# Fitting an antibody to an Aspergillus inhibitor I9 domain

How do you grip a surface that is both oily and charged? This site, on an inhibitor I9 domain-containing protein from Aspergillus subgenus Circumdati, mixes aromatic and aliphatic side chains with acidic ones along its strands, and a nearby helix adds arginines. A binder has to cover the nonpolar parts without stranding charges away from water.

The target: MPVIVYVADREMFRDDDSIFHEILASHGIQKGDYEVELYATFPMLIFDELSDDVISELETIEVVQIERVD

The starting antibody Fv: VH: QVQLVQSGAEVKKPGASVKVSCRASGYTYNNGGISWVRQAPGQGLEWMGWILAFNGSTDYSQKLQGRVTMTTDTSTNTVYMELRTLQSDDTAVYYCARYQLMYVKKGTYYRRIVWGQGTTVTVSS VL: DVVMTQSPLSLPVTLGQPASISCRSSQSLLDSDGDTYLNWFQQGPGQSPRRLIYKVSNRDSGVPDRFSGSGSGTDFTLKISRVEAEDVGVYYCMQSTHDPPTFGGGTKVEIK

Predicted structure:
Amino acid sequence: MPVIVYVADREMFRDDDSIFHEILASHGIQKGDYEVELYATFPMLIFDELSDDVISELETIEVVQIERVD
Amino acid sequence: QVQLVQSGAEVKKPGASVKVSCRASGYTYNNGGISWVRQAPGQGLEWMGWILAFNGSTDYSQKLQGRVTMTTDTSTNTVYMELRTLQSDDTAVYYCARYQLMYVKKGTYYRRIVWGQGTTVTVSS
Amino acid sequence: DVVMTQSPLSLPVTLGQPASISCRSSQSLLDSDGDTYLNWFQQGPGQSPRRLIYKVSNRDSGVPDRFSGSGSGTDFTLKISRVEAEDVGVYYCMQSTHDPPTFGGGTKVEIK
């Protein structure tokens, strides 16, 4: 299921050692496994597929929102 | 499809405030980010800020910091942009915009930016 | 702030002619993630803006293939291979690699 991940903190997105990237890496998700859109200011990561486990972990981050794409 | 419908034109005096609404509608409703951009008469576009509707997180242009507030009302799918202490150089058309992504098939998306129709704000003595 | 400089400011064209619009940034738009967040927008008379191109060369959905973008670093180009009547309007480049996002001053395309 396609999803958009919003990160309302550009510094967290750009810091390769942030909790955001730690969670992705712990599930084997690397740069190139998603598309990044930087229209305006907040990064949007577009995933063709993202497991419910990864979604649940990312949603523990206050500045992260997940939008499911129809 | 997603539509963004903005509130009507406003005429204000210097020192006043304006609050512009932007309501999302359509069968594909999503809680996403709304950007605000303004365009002075005969001028280009200027980014004002962004609000992430689900939690109200905001990021404002430093030029406008202290004068702008963006808020959300999730019950009505509406975001608001308030600009205070208006001056004549705040005369502009104010736009809200959001990203639209629709799945077509694996690896293929329909993508575009959806814009509101614009709200003209005129600040004059 | 990153300054985006467009040329020409005004571009009168004959229908069916190609058109080329230049955009130059005051800083490299290459992000640390390896992408370049340079966008092109079109605004028809009395209309809201419309994005044409994202990340230098990718067309948004529904954008005709007569529009193409190219460039890198600080120098970027939007080309229209054969101008049609519906292409009249103002074209803006916009960068979002650096905070804040900034737009070029615009290039007015009109049919002569």

All structures and binding outcomes here are computed, and none has been tested by experiment. Binder residues carry HC or LC for heavy or light chain, numbered sequentially along each; residues without a chain label belong to the target. Each round is compared with the working design, the best so far.

## The heavy chain on the strands

Problem, round 1: Is HC S57N with HC R111F something I'd regret ordering?

Solution: Probably; predicted binding gets worse. HC R111 in CDR3 forms a salt bridge with target E35, which phenylalanine trades for packing on E37, M44 and I46. HC Y109 also loses its hydrogen bond to D48. In CDR2, HC S57 has no steady contact, and asparagine only grazes A8 and V63. Losing a charge partner for the acidic strand may be the cost, but neither substitution is tested alone. Both are dropped.

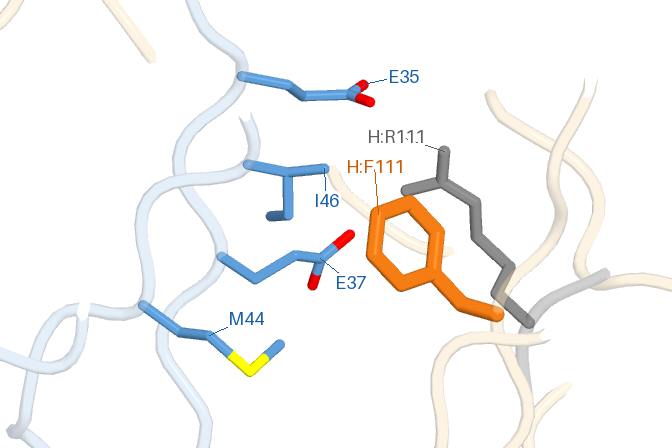
HC R111F beside target E35, E37, M44 and I46, with the old side chain gray, the new one orange and target residues blue. These views use one predicted model apiece and draw its polar contacts as dashes; the text goes by what most predictions agree on, which may be fewer bonds.

Problem, round 2: True or false: HC Y99V strengthens binding.

Solution: False; predicted binding is essentially unchanged. This CDR3 tyrosine lies against target E37, M44 and I46. Valine no longer reaches I46 but keeps the others, suggesting that a smaller uncharged side chain can do much of the job. Tyrosine stays.

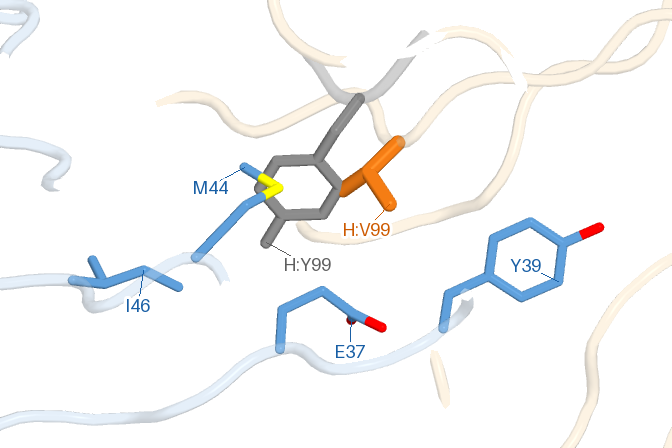
HC Y99V with target E37, Y39, M44 and I46.

Problem, round 3: If the binder carried HC L52V, would it bind more strongly?

Solution: No, modelled binding stays about the same. Leucine in CDR2 rests on target Y6, while valine rests on F42. One nonpolar contact replaces another in the same aromatic patch, plausibly an even trade. Leucine stays.

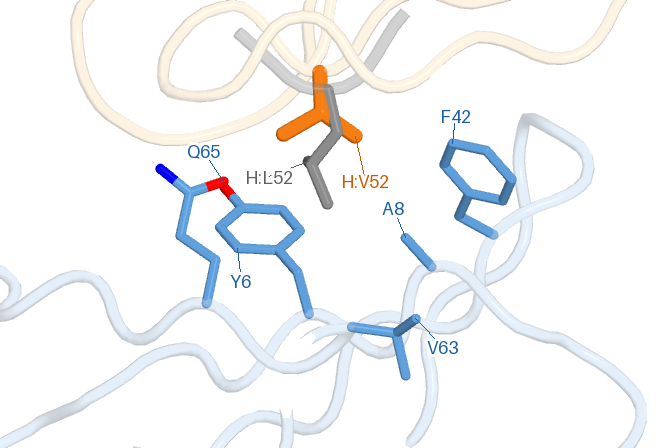
HC L52V with target Y6, A8, F42, V63 and Q65.

Problem, round 4: How does HC I113F alter recognition of the target?

Solution: Predicted recognition is unchanged. Isoleucine, at the end of CDR3, already packs against target Y39. Phenylalanine does the same, and its larger ring finds no additional partner. Isoleucine stays.

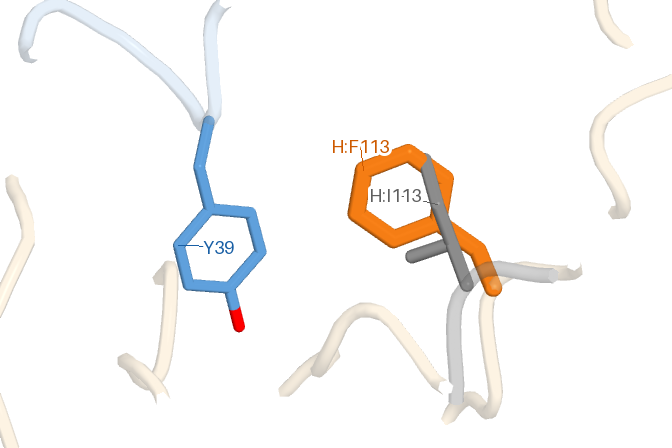
HC I113F with target Y39.

## The light chain and the charged rim

Problem, round 5: LC Y54R would impair recognition. True?

Solution: Not true; computed recognition holds steady. This framework tyrosine only brushes target E35 and E37, and so does arginine, despite its complementary charge. Meanwhile, neighbouring LC K55 loses its salt bridge to E35. Being near an acid does not guarantee pairing with it. Tyrosine stays.

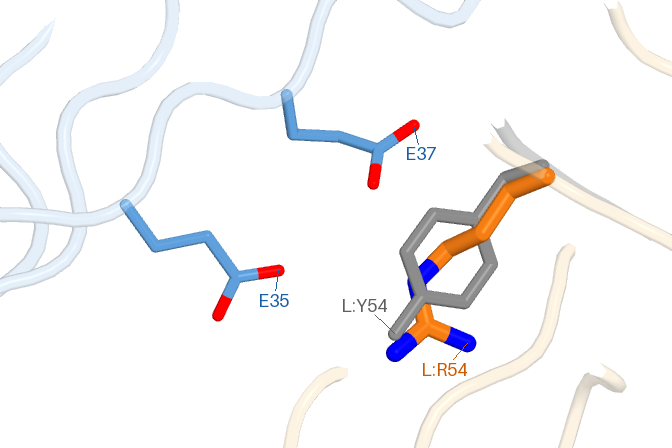
LC Y54R with target E35 and E37.

Problem, round 6: Does HC Y103R with LC D99E leave binding intact?

Solution: Yes, and predicted binding improves. In HC CDR3, arginine packs on target P2 as tyrosine did. In LC CDR3, glutamate preserves aspartate's salt bridge to R10. Elsewhere, HC D59 gains contact with T41. Arginine may suit the acidic surroundings, and glutamate has more reach, but the contacts neither explain the gain nor show which substitution earns it. Both enter the working design.

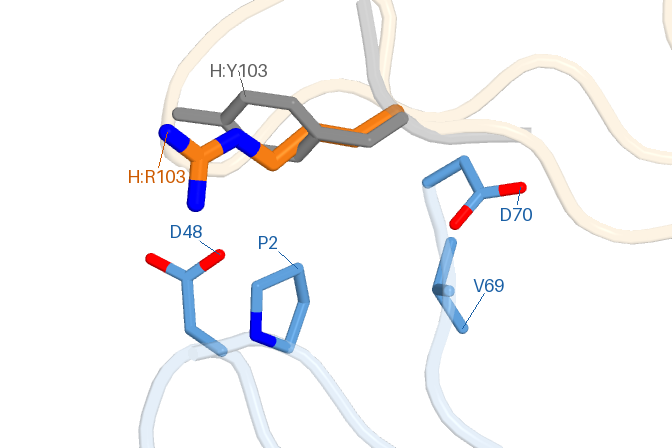
HC Y103R with target P2, D48, V69 and D70.

Problem, round 7: Would I regret ordering LC Y37R?

Solution: Very likely; predicted binding gets far worse. The CDR1 tyrosine lies on target E37 and L38. Arginine touches V36 and L38 and hydrogen-bonds to the V36 backbone, but forms no salt bridge. E37 also loses its hydrogen bond with HC Y99 and its salt bridge with HC R111. A flexible charged chain seems a poor replacement for a flat ring here. Tyrosine stays.

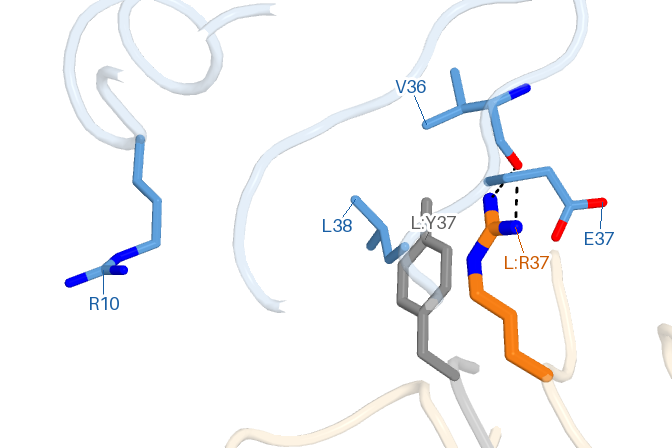
LC Y37R with target R10, V36, E37 and L38.

## The aromatic patch and its surroundings

Problem, round 8: True or false: HC G33P strengthens binding.

Solution: True, predicted binding improves. With no side chain, this CDR1 glycine hardly meets target Y6. Proline packs against Y6, Y39 and F42, and the HC R98 backbone gains a hydrogen bond to Y39, although HC D59 loses one to T41. The compact ring probably fills space among the aromatics and may stiffen the loop. It joins the working design.

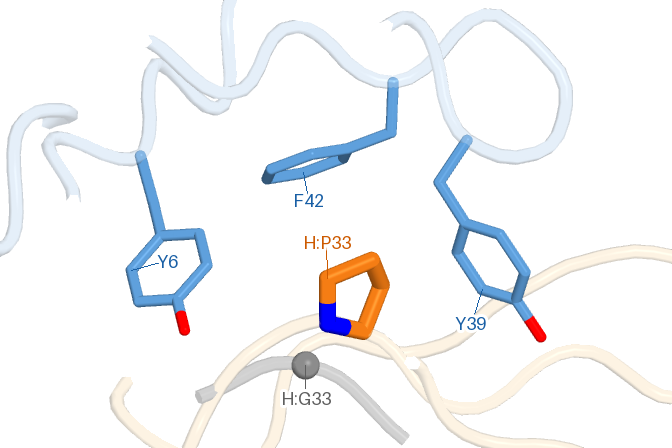
HC G33P with target Y6, Y39 and F42.

Problem, round 9: Would HC M102T make binding stronger?

Solution: No, it is expected to stay about the same. Both methionine and threonine at this CDR3 position only skim target V69, so size and polarity apparently matter little. Methionine stays.

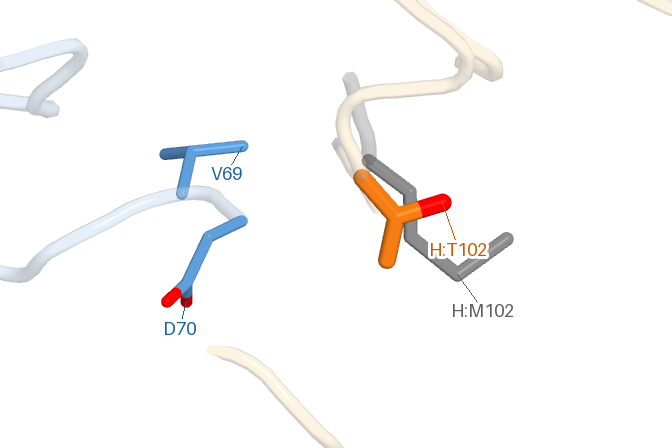
HC M102T with target V69 and D70.

Problem, round 10: How does LC Y37F alter recognition?

Solution: Predicted recognition improves. In the working design, this tyrosine packs on target V36, E37 and L38 and hydrogen-bonds to the V36 backbone. Phenylalanine gives up that bond and keeps the packing. Nearby, LC D31 loses its salt bridge to R14, while LC D33 gains one to K31 but approaches the like-charged D16.

Together with the arginine result, this suggests that the position wants a nonpolar ring more than a hydrogen bond, though the shifting charges may contribute. The substitution is carried forward.

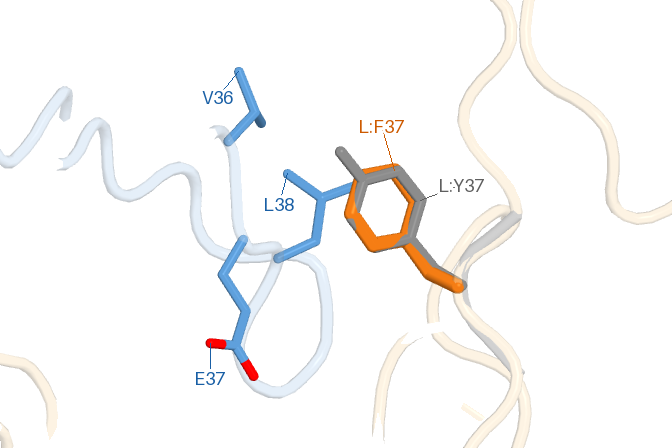
LC Y37F with target V36, E37 and L38.

Problem, round 11: HC L52F would impair recognition. True?

Solution: True, modelled recognition suffers. Leucine now touches target F42, whereas phenylalanine spreads across Y6, A8, F42 and Q65. HC CDR1 picks up contacts with E67, R68 and D70, but HC W47 leaves A40 and HC D59 loses its salt bridge to R10. The extra bulk may shift how the antibody sits, so broader contact need not mean a better fit. Leucine stays.

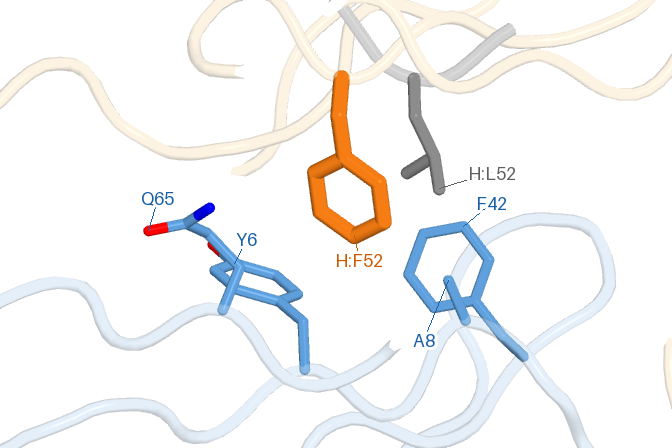
HC L52F with target Y6, A8, F42 and Q65.

Problem, round 12: Does HC L52F with HC Y109K leave binding intact?

Solution: Yes, predicted binding is essentially untouched. Phenylalanine makes the same broad contacts, and the HC D59 salt bridge to R10 disappears again. In CDR3, HC Y109 packs on target I46 and hydrogen-bonds to D48; lysine instead touches P2 and forms salt bridges with E35 and D48. These may offset the cost of phenylalanine. Neither substitution is kept.

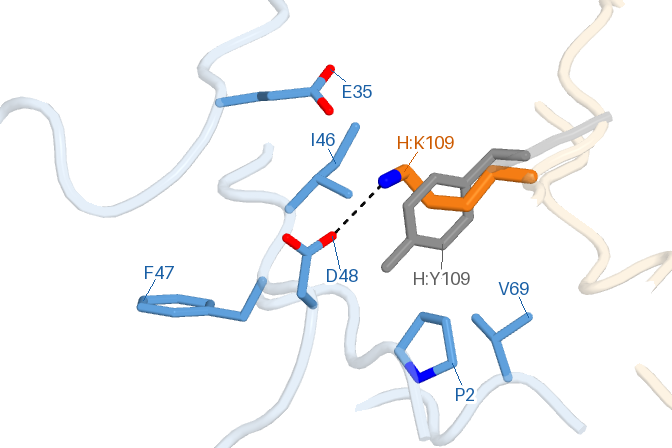
HC Y109K with target P2, E35, I46, F47, D48 and V69.

## The acidic residues and the heavy-chain loops

Problem, round 13: Is HC Y109K alone something I'd regret ordering?

Solution: Not really; predicted binding is unchanged. Lysine again pairs with target E35 and D48, and packs on both P2 and I46. However, HC G107 loses its backbone hydrogen bond to D48, and HC L101 leaves I46. Gains and losses may cancel, and any benefit alongside HC L52F does not carry over to this setting. Tyrosine stays.

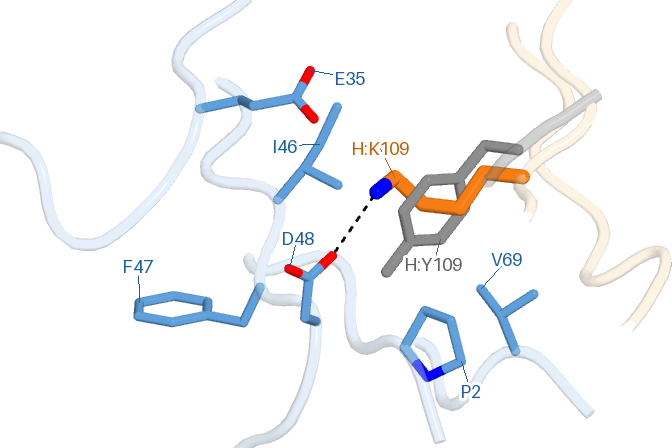
HC Y109K with target P2, E35, I46, F47, D48 and V69.

Problem, round 14: True or false: HC Y99K strengthens binding.

Solution: False; predicted binding becomes far weaker. Tyrosine now hydrogen-bonds to target E37 and packs on E37, Y39 and M44. Lysine makes a salt bridge to E37 and keeps M44, but loses Y39, as do the hydrogen bonds from HC S35 and the HC A97 backbone. Since valine was tolerated earlier, the likely trouble is placing a charge among nonpolar groups, more than removing the ring. Tyrosine stays.

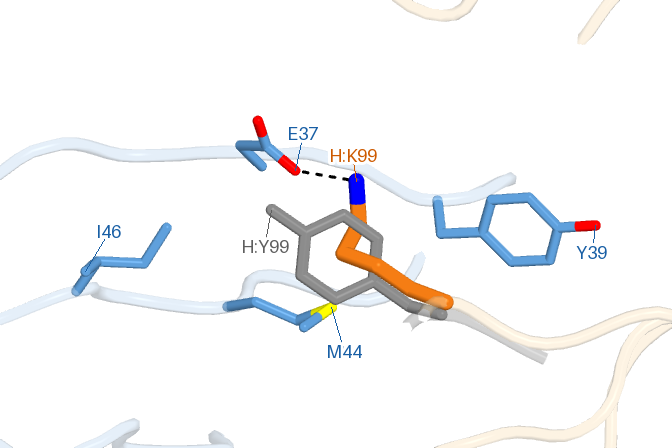
HC Y99K with target E37, Y39, M44 and I46.

Problem, round 15: If the binder carried HC G32R, would it bind more strongly?

Solution: No, it is predicted to weaken. This CDR1 glycine scarcely reaches target Y6 and E67. Arginine packs on and hydrogen-bonds to Y6 and forms a salt bridge with E67. Across the interface, though, LC S96 loses its packing on L38 and its hydrogen bonds to the A40 and T41 backbone. Making room for arginine may pull the light chain out of position. Glycine stays.

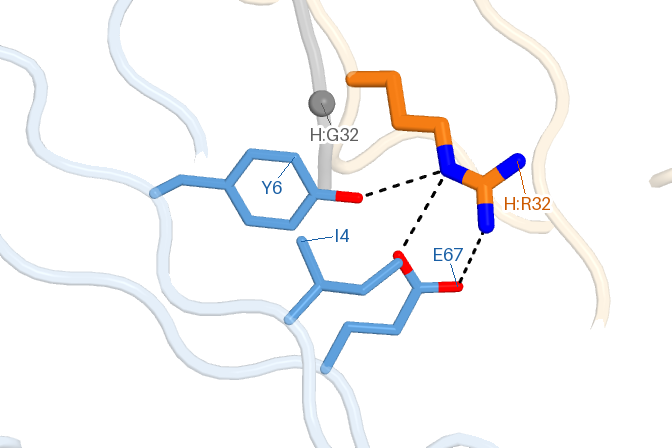
HC G32R with target I4, Y6 and E67.

Problem, round 16: How does HC A97V with HC R103K alter recognition?

Solution: Predicted recognition worsens. At the base of CDR3, valine keeps alanine's backbone hydrogen bond to target Y39 and adds packing there, but HC S35 loses its own bond to Y39. Lysine keeps arginine's contact with P2 and trades V69 for D70, while HC L101 also leaves V69. Crowding at Y39 or looser coverage of V69 could be responsible; the paired substitutions cannot separate them. Both are dropped.

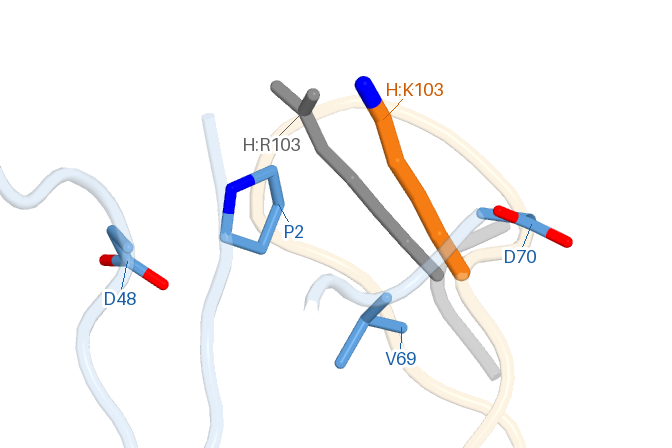
HC R103K with target P2, D48, V69 and D70.

## The whole interface

The best design carries HC G33P, HC Y103R, LC Y37F and LC D99E. Its interface is confidently modelled, and its predicted binding is far better than at the start.

Its sequence: VH: QVQLVQSGAEVKKPGASVKVSCRASGYTYNNGPISWVRQAPGQGLEWMGWILAFNGSTDYSQKLQGRVTMTTDTSTNTVYMELRTLQSDDTAVYYCARYQLMRVKKGTYYRRIVWGQGTTVTVSS VL: DVVMTQSPLSLPVTLGQPASISCRSSQSLLDSDGDTFLNWFQQGPGQSPRRLIYKVSNRDSGVPDRFSGSGSGTDFTLKISRVEAEDVGVYYCMQSTHEPPTFGGGTKVEIK

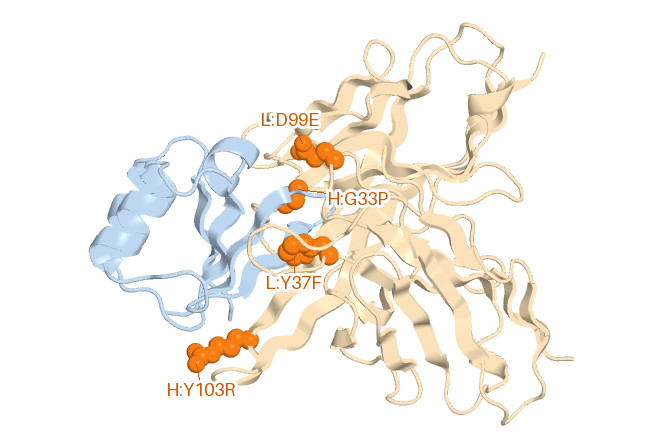
The final complex, with the target pale blue, the binder pale orange and side chains that differ from the start as orange spheres.

What does this target want? The predictions favor fitted, uncharged side chains over its core: proline at HC 33 against Y6, Y39 and F42, phenylalanine at LC 37 along V36 to L38, a modest aliphatic residue at HC 52, and tyrosine at HC 99, where valine was also tolerated. HC L101 extends the nonpolar cover to I4, I46 and V69.

Around that core, they favor keeping HC R111, LC R51 and LC K55 against the acidic E35 and E37. They also favor HC R103 by P2 together with LC E99, which pairs with R10 and R14 in the final model. Hydrogen bonds from HC S35 to Y39, and from LC S96 to the target backbone, look worth protecting.

The predictions argue against positive charge at LC 37 or HC 99, arginine at HC 32, and phenylalanine alone at HC 52. Each makes an appealing new contact while established ones disappear elsewhere, so judge a substitution by what happens across the whole interface.